A glutamate on a helix, ringed by polar and basic antibody side chains, marks this site on a TfoX N-terminal domain-containing protein from the Bacteroidota/Chlorobiota group. The binder is an antibody Fv. Every structure and binding outcome here is a computer prediction, not a measurement.

Target: MNALNKYNEAGESIEGAVSSNFFGKPCFKYNGKAFLSFFQEQMVFKLTNPEIHKEAMSLTGTKLFDPSGKNRPMKQWVQIPSEYSEKLIYFAEKAKEL

Starting Fv: VH: QVQLVQSGAEVKKPGSSVKVSCKASGGTFKYRAISWVRQAPGQGLEWMGWIIQANGRTNYAQKFQGRVIITADESSNTAYMELNSLKSEDTAVYYCAKENHNTDPSGSEISFGALRIWGQGTMVTVSS VL: DIVLTQTPLSLPVSLGDQASISCRSSQSVLDAIGLGLFHWYLQKPGQSPKLLIYKAILQASGVPDRFSGSGSGTDFTLKISRVEAEDLGVYFCSQYDSSGRITFGAGTKLELK

Backbone model:
């Protein structure tokens, strides 16, 4: 299952999440707020809980989301490598909770 | 895992109505549509309509507009399909299926998906 | 109304063959991220339909990797790399219109020679 497939499986598994568009980029929204996105073959999670954010950032290859590429990262948005398969659904659920 | 369990087989006379139930268990589906799809013996699949439980929004196939009523009872996690003015051509297996499109809790957006979970089917026979 | 045309209507195979089923749509309909609202189902004898491929190219959870979907616009293909006995049955394509109404193709029966 490729990265785009994993993204759609994770987002569509979450009750009340809708597939949408956020500033021209793919996202899933909950209560009108984007919590999950897809960028350069990796999932990007809005993690506002500091403990969950720290947990995600501890994974090798994880970084803050910087869509411009100009070292202007969005501090609450964490980009996680697609090989962490089972953890992707966990982080998607945690991202939705806020 | 959500499961969809339908009511039992029915034998009906022409001109009468049938109401088939579809109960979800093992989770919530209130933000997802429940579709009804029928299959006459030896034939293909025919979509009849869907309902979103959370807001009661429905959409019906044009062929069934005016004859089909799809409802939902959120408290029991059950959707219903009622087909009126039955004819022999309505003899079919009737399936409910959980659509993979969602509405958000605010009810302002809908994303469309696929029919991921299907009920076991309900045979409805219309004969004189 | 969307019209879906499946070909072939019957596809005789031997186990281990590659199989290819086509579906052509009268119109293109995309989701919010540009994927077709187009799906493939398998119905085995005496069973309810089962989702195989959604949004033209995405595998549903639990579907073997030998199933793949391709196509864009109005022309779509389902491929089975090596047919197994459990793959026999009727394959249906399906598509949503822009208002969320659903159409099914007539079906393709995959059967042993």
């Amino acid at each position: 299952m490729n990265a785009l497939n994993k993204y759609n499986e994770a987002g569509e598994s979450i009750e009340g999440a809708v597939s949408s568009n956020f500033f021209g980029k793919p996202c899933f929204k909950y209560n009108g707020k984007a919590f999950l996105s897809f960028f350069q073959e990796q999932m990007v999670f809005k993690l506002t809980n500091p403990e969950i954010h720290k947990e995600a950032m501890s994974l090798t290859g994880t970084k803050l989301f910087d869509p411009s590429g100009k070292n202007r990262p969005m501090k609450q948005w964490v980009q996680i490598p697609s090989e962490y398969s089972e953890k992707l659904i966990y982080f998607a659920e945690k991202a939705k909770e806020l | 895992q959500v499961q969809l369990v339908q009511s039992g087989a029915e034998v009906k006379k022409p001109g009468s109505s049938v109401k088939v139930s579809c109960k979800a268990s093992g989770g919530t589906f209130k933000y997802r549509a429940i579709s009804w799809v029928r299959q006459a013996p030896g034939q293909g699949l025919e979509w009849m309509g869907w309902i979103i439980q959370a807001n009661g929004r429905t959409n019906y196939a044009q062929k069934f507009q005016g004859r089909v009523i799809i409802t939902a009872d959120e408290s029991s996690n059950t959707a219903y399909m009622e087909l009126n003015s039955l004819k022999s051509e309505d003899t079919a297996v009737y399936y409910c299926a959980k659509e993979n499109h969602n509405t958000d809790p605010s009810g302002s957006e809908i994303s469309f998906g696929a029919l991921r979970i299907w009920g076991q089917g309900t045979m409805v026979t219309v004969s004189s | 109304d969307i019209v879906l045309t499946q070909t072939p209507l019957s596809l005789p195979v031997s186990l281990g063959d590659q199989a290819s089923i086509s579906c052509r749509s009268s119109q293109s309909v995309l989701d919010a991220i540009g994927l077709g609202l187009f799906h493939w189902y398998l119905q085995k004898p005496g069973q309810s339909p089962k989702l195989l491929i959604y949004k033209a190219i995405l595998q549903a959870s639990g579907v073997p990797d030998r199933f793949s979907g391709s196509g864009s616009g109005t022309d779509f293909t389902l491929k089975i790399s090596r047919v197994e006995a459990e793959d026999l049955g009727v394959y249906f394509c399906s598509q949503y219109d822009s208002s969320g109404r659903i159409t099914f193709g007539a079906g393709t029966k995959l059967e042993l020679k």

Binder residues carry H: or L: for the heavy or light chain and are numbered sequentially along each chain. Target residues have no prefix. The glutamate is E12, which H:N100, H:R116 and L:K55 all contact at the start. CDR-L2 and the framework residue L:Y54 lie along the helix from L4 to E9. CDR-H1 meets the loop at E15 and G16, CDR-H3 reaches across V18 to N31 and G32, and CDR-L1 touches S20 and P26. Each mutant is built on and compared with the template, the best design so far, initially the starting Fv.

Carrying H:Y31→L + H:D104→T, the binder is predicted to attach far less firmly. In the template, the CDR-H1 tyrosine rests against E15 and G16, while the CDR-H3 aspartate touches V18 and hydrogen-bonds to the G32 backbone. The mutant has no reliable placement on the target. Losing the broad ring or the carboxylate could be responsible, and the paired change cannot tell us which.

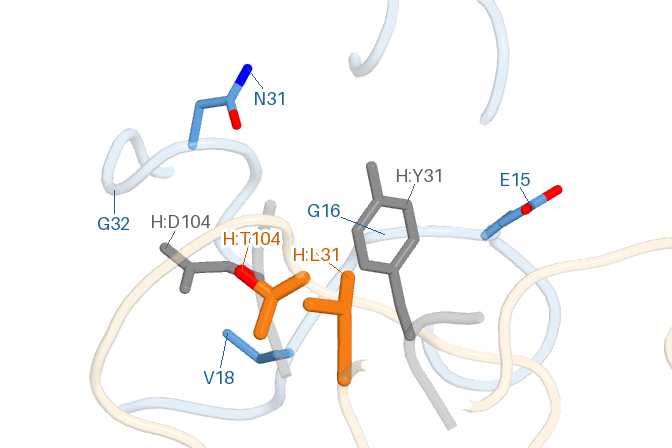
H:Y31→L + H:D104→T near E15, G16, V18 and G32, with old side chains in gray, new ones in orange and target residues in blue. Here and below, any dashes link polar atoms that lie close in one sampled model; the text goes by what most predictions agree on, which may be fewer bonds.

Set against the template, L:Y54→L gives much weaker predicted binding. The tyrosine lies over N8 and E9 and hydrogen-bonds to E9, and with leucine the complex cannot be modelled with confidence. Leucine has neither the flat ring nor the hydroxyl, a combination that seems well suited to this polar helix face.

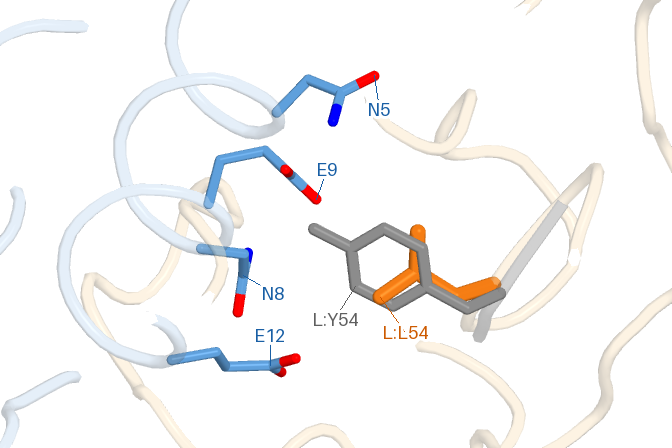
L:Y54→L overlaid on the template's pose, beside N5, N8, E9 and E12.

H:A33→G + H:E109→Q is expected to make the Fv a less potent binder. H:33 has no lasting target contact as either residue. H:E109 in CDR-H3 leans on V18, and the glutamine loses that contact. Since the two side chains are similar in size, the missing charge may alter how the loop sits, though glycine could also loosen CDR-H1.

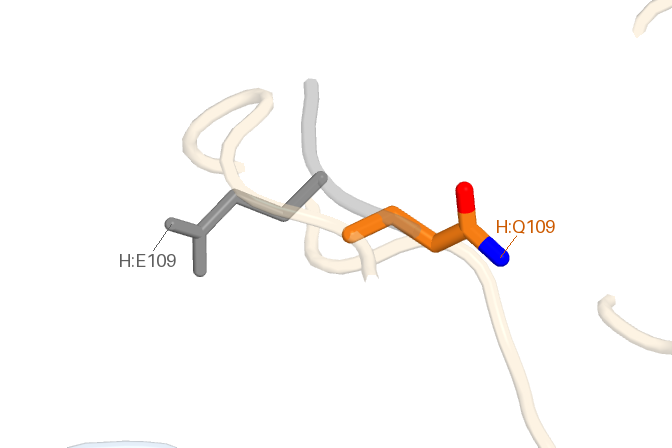
H:E109→Q with the template overlaid on the mutant's pose, and no target residue near enough to draw.

With L:Y54→H + L:L58→S, the modelled hold on the target is far weaker. The original residues together cover the helix, tyrosine at N8 and E9 and leucine at L4, N5 and N8. No dependable pose emerges for the mutant. Both replacements are smaller and probably leave the helix less well covered. Leucine at L:54 was already costly alone, so this pair cannot show how much L:L58 matters.

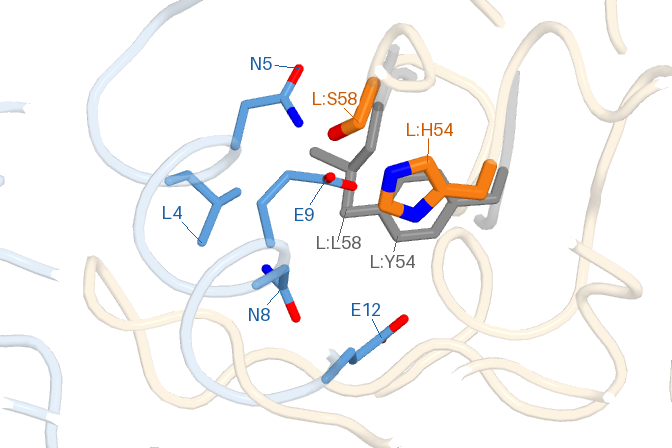
L:Y54→H + L:L58→S overlaid on the template's pose, along L4, N5, N8, E9 and E12.

Comparing H:N102→S + L:I33→N with the template, the mutant is predicted to bind tighter. The serine in CDR-H3 gives up the asparagine's contact with A17, including a backbone hydrogen bond. In CDR-L1, where isoleucine only touched P26, asparagine keeps that contact and adds hydrogen bonds to N21 and the S20 backbone. An amide that can both donate and accept suits this polar strand and plausibly explains the gain, although neither replacement is tested alone. Both are carried forward in the new template.

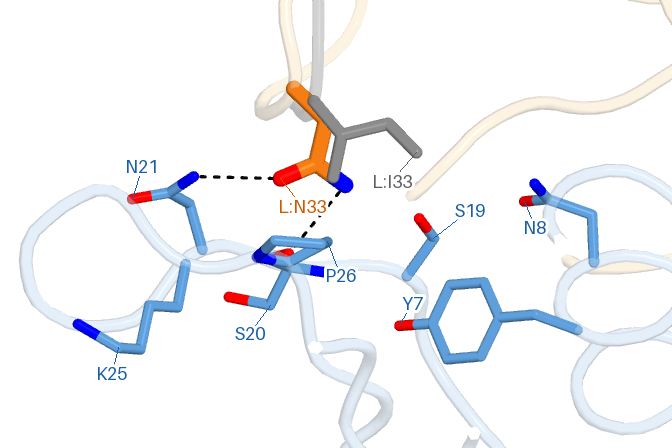
L:I33→N among S19, S20, N21, K25 and P26.

H:T103→R + L:N33→D should leave the binder much less potent, according to the prediction. H:T103 only grazes G16 and V18, whereas L:N33 makes the newly gained bonds to S20 and N21. The mutant finds no convincing pose. Aspartate keeps asparagine's shape but cannot donate a hydrogen bond from its side chain, and arginine brings bulk and charge to CDR-H3. Either could upset the fit.

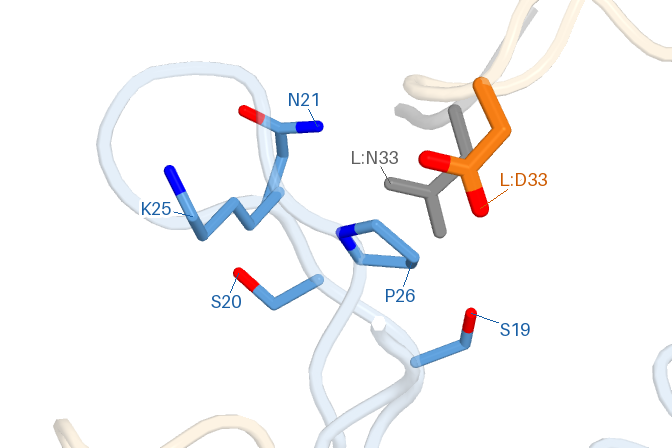
L:N33→D overlaid on the template's pose, near S20, N21, K25 and P26.

Bearing H:T103→Q + H:S111→L, the Fv is expected to attach less firmly. The glutamine settles against V18, and its backbone hydrogen-bonds to that of S19. The leucine, however, loses the serine's contact and hydrogen bond with S19. The pose also shifts, taking H:P105 off G16 and Y30 and breaking the salt bridge from H:R116 to E12. The new contacts apparently do not repay these losses.

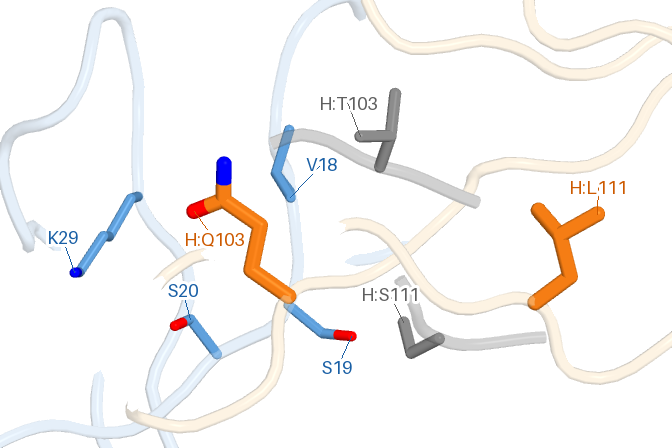
H:T103→Q + H:S111→L near V18, S19, S20 and K29, with the template overlaid on the mutant's pose.

For L:I57→P versus the template, computed binding is far weaker. The isoleucine in CDR-L2 only brushes L4, proline has no stable contact, and elsewhere H:T28 leaves E15. These small changes do not explain so large a drop. Proline may distort the backbone that presents the neighbouring L:L58 and L:Q59 to the helix.

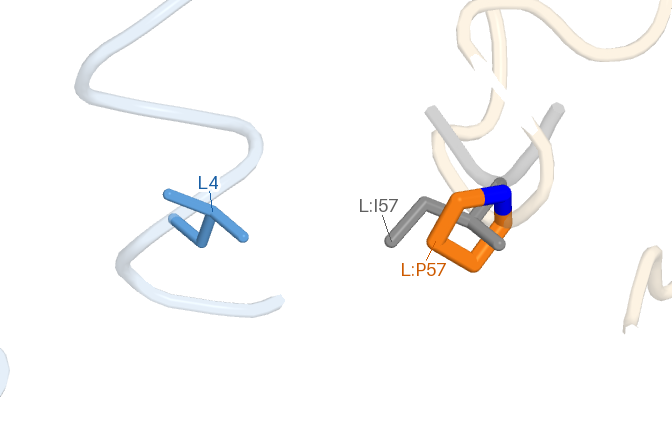
L:I57→P beside L4.

H:H101→R is predicted to lower the binder's potency. The histidine has no persistent target contact, while arginine forms a salt bridge with E12, hydrogen-bonds to the A17 backbone and lies against V18, S19 and F28. Meanwhile H:R116 loses its own bridge to E12, and H:P105 loses G16. The arginine may be competing for a glutamate that is already well served, so a side chain with richer contacts need not make a better interface.

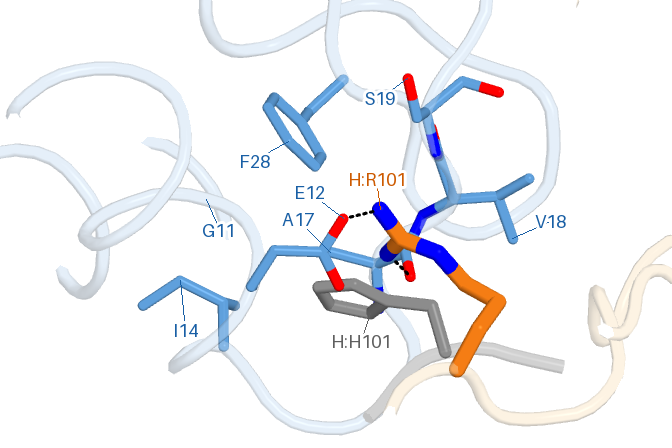
H:H101→R among E12, A17, V18, S19 and F28.

Carrying H:G113→S, the binder is modelled as attaching more firmly. Glycine at this CDR-H3 position makes no regular contact, whereas serine hydrogen-bonds to E12. A small, neutral hydroxyl can likely join the groups around the carboxylate without crowding them. The gain comes despite H:T28 losing its contact with E15. This mutant becomes the template.

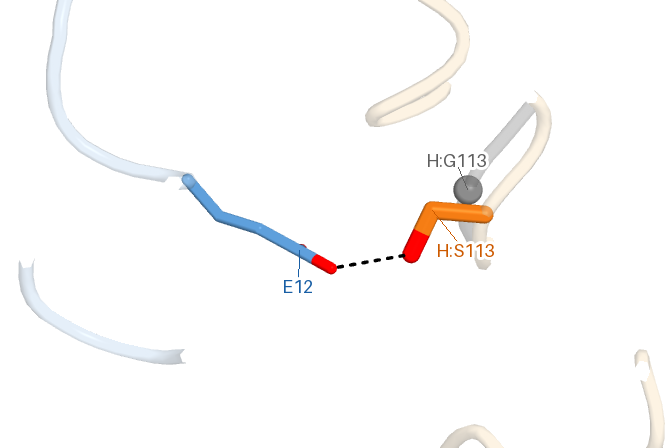
H:G113→S beside E12.

Between H:P105→T + H:S113→E and the template, the mutant is the weaker predicted binder. Proline nestles against G16, Y30 and N31, but threonine merely skims N31. At H:113, the hydrogen bond to E12 gives way to a negative charge close to that glutamate. H:S111 also loses its bond to the S19 backbone. Poorer packing and charge repulsion are both plausible costs, and their shares cannot be separated.

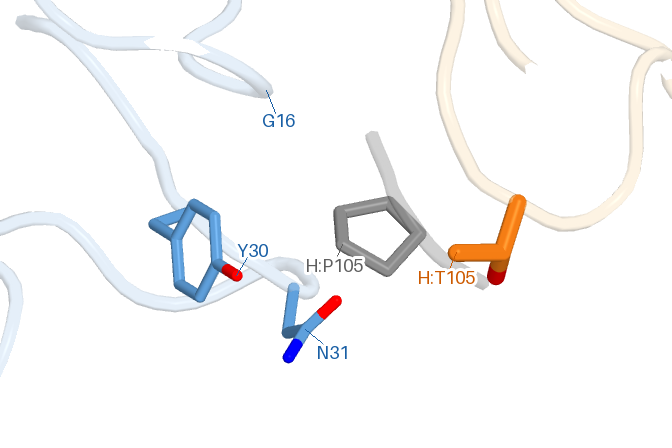
H:P105→T near G16, Y30 and N31.

H:D104→S is expected to leave the binder about equally potent. The aspartate's hydrogen bond to the G32 backbone disappears, and serine only lightly touches G16 and V18. A hydrogen bond from H:E109 to S20 goes too. Both bonds therefore look dispensable in this setting, but with no gain the template keeps aspartate.

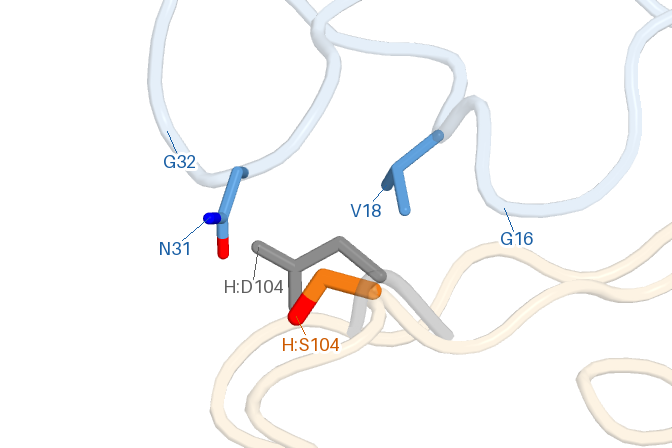
H:D104→S near G16, V18, N31 and G32.

With H:I34→L + L:A32→G, the Fv should attach with much the same predicted firmness. Neither residue at H:34 engages the target steadily. In CDR-L1, glycine gives up alanine's packing against S20 and just reaches N21, while the adjacent L:N33 gains a hydrogen bond to S19. The small loss and gain may offset each other, and the template is unchanged.

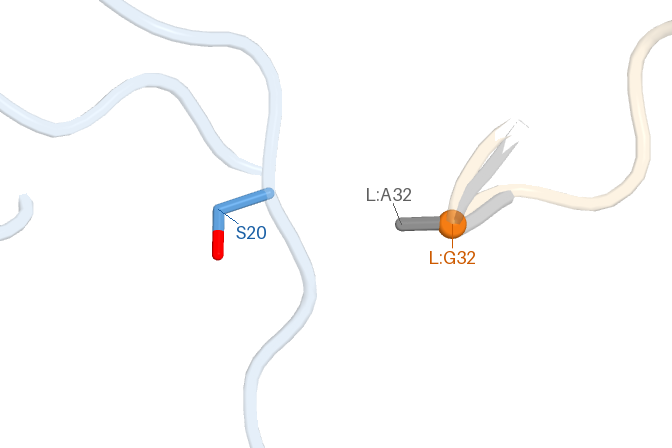
L:A32→G beside S20.

Measured in the model against the template, H:S113→I binds more weakly. Isoleucine still touches E12 but cannot hydrogen-bond to it, and H:E109 loses its bond to S20. That second bond also vanished with H:D104→S at no clear cost, so the likelier cause is a hydrocarbon replacing a hydroxyl against the carboxylate.

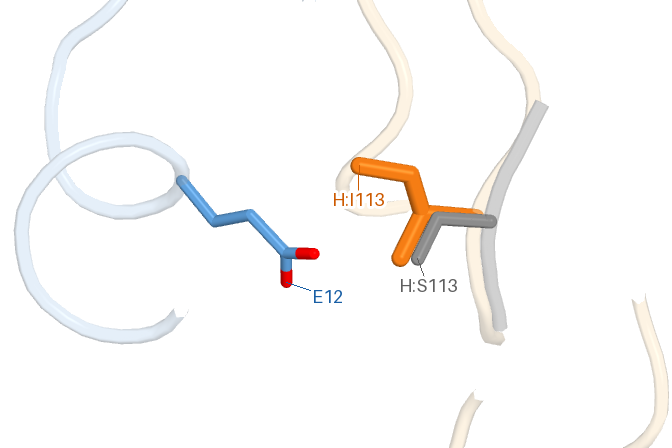
H:S113→I beside E12.

H:D104→Q + L:D31→S is predicted to make the binder less potent. Glutamine keeps the hydrogen bond to the G32 backbone, adds another to the N31 backbone and packs against V18 and N31. In CDR-L1, serine loses the aspartate's faint contact with S19, and L:N33 loses its bonds to S20 and N21. L:D31 may help position that asparagine, though the longer heavy-chain residue could also be responsible. The template stays as it is.

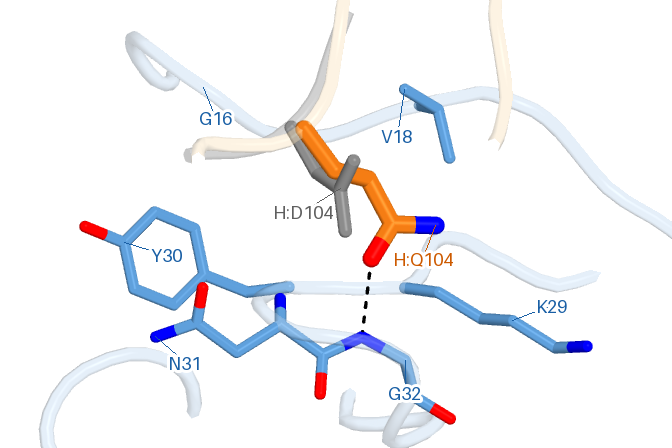
H:D104→Q near V18, N31 and G32.

The best design overall carries H:N102→S + H:G113→S + L:I33→N. It is predicted to bind far better than the starting Fv, with a confidently modelled interface.

Its sequence: VH: QVQLVQSGAEVKKPGSSVKVSCKASGGTFKYRAISWVRQAPGQGLEWMGWIIQANGRTNYAQKFQGRVIITADESSNTAYMELNSLKSEDTAVYYCAKENHSTDPSGSEISFSALRIWGQGTMVTVSS VL: DIVLTQTPLSLPVSLGDQASISCRSSQSVLDANGLGLFHWYLQKPGQSPKLLIYKAILQASGVPDRFSGSGSGTDFTLKISRVEAEDLGVYFCSQYDSSGRITFGAGTKLELK

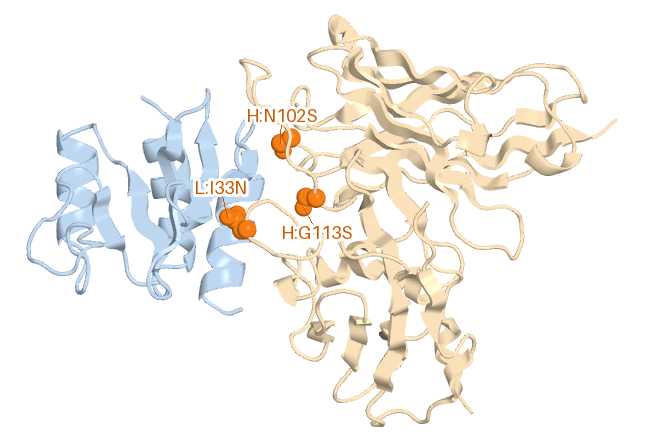
The whole final complex, with the target in pale blue, the binder in pale orange and the side chains that differ from the start as orange spheres.

The predictions favor a binder that surrounds E12 with well-placed polar partners: salt bridges from H:R116 and L:K55, and hydrogen bonds from H:N100 and a small hydroxyl at H:113. Along the helix they favor tyrosine at L:54, covering N8, E9 and E12 and bonding to E9, with L:L58 retained over L4, N5 and N8.

On the strand and loops, the favored arrangement has a neutral amide at L:33 for S20 and N21, serine at H:111 for the S19 backbone, glutamate at H:109 by V18 and S20, and proline at H:105 against G16, Y30 and N31. These preferences are less certain because they rest on paired replacements. H:104 accepts serine as readily as aspartate, and L:32 appears to tolerate glycine.

The predictions argue against a hydrophobic, and probably an acidic, side chain at H:113, an extra arginine at H:101, proline at L:57 and smaller residues at L:54. Added contacts tend not to help when they come at the expense of the bonds already made to E12 or to the strand from S19 to N21.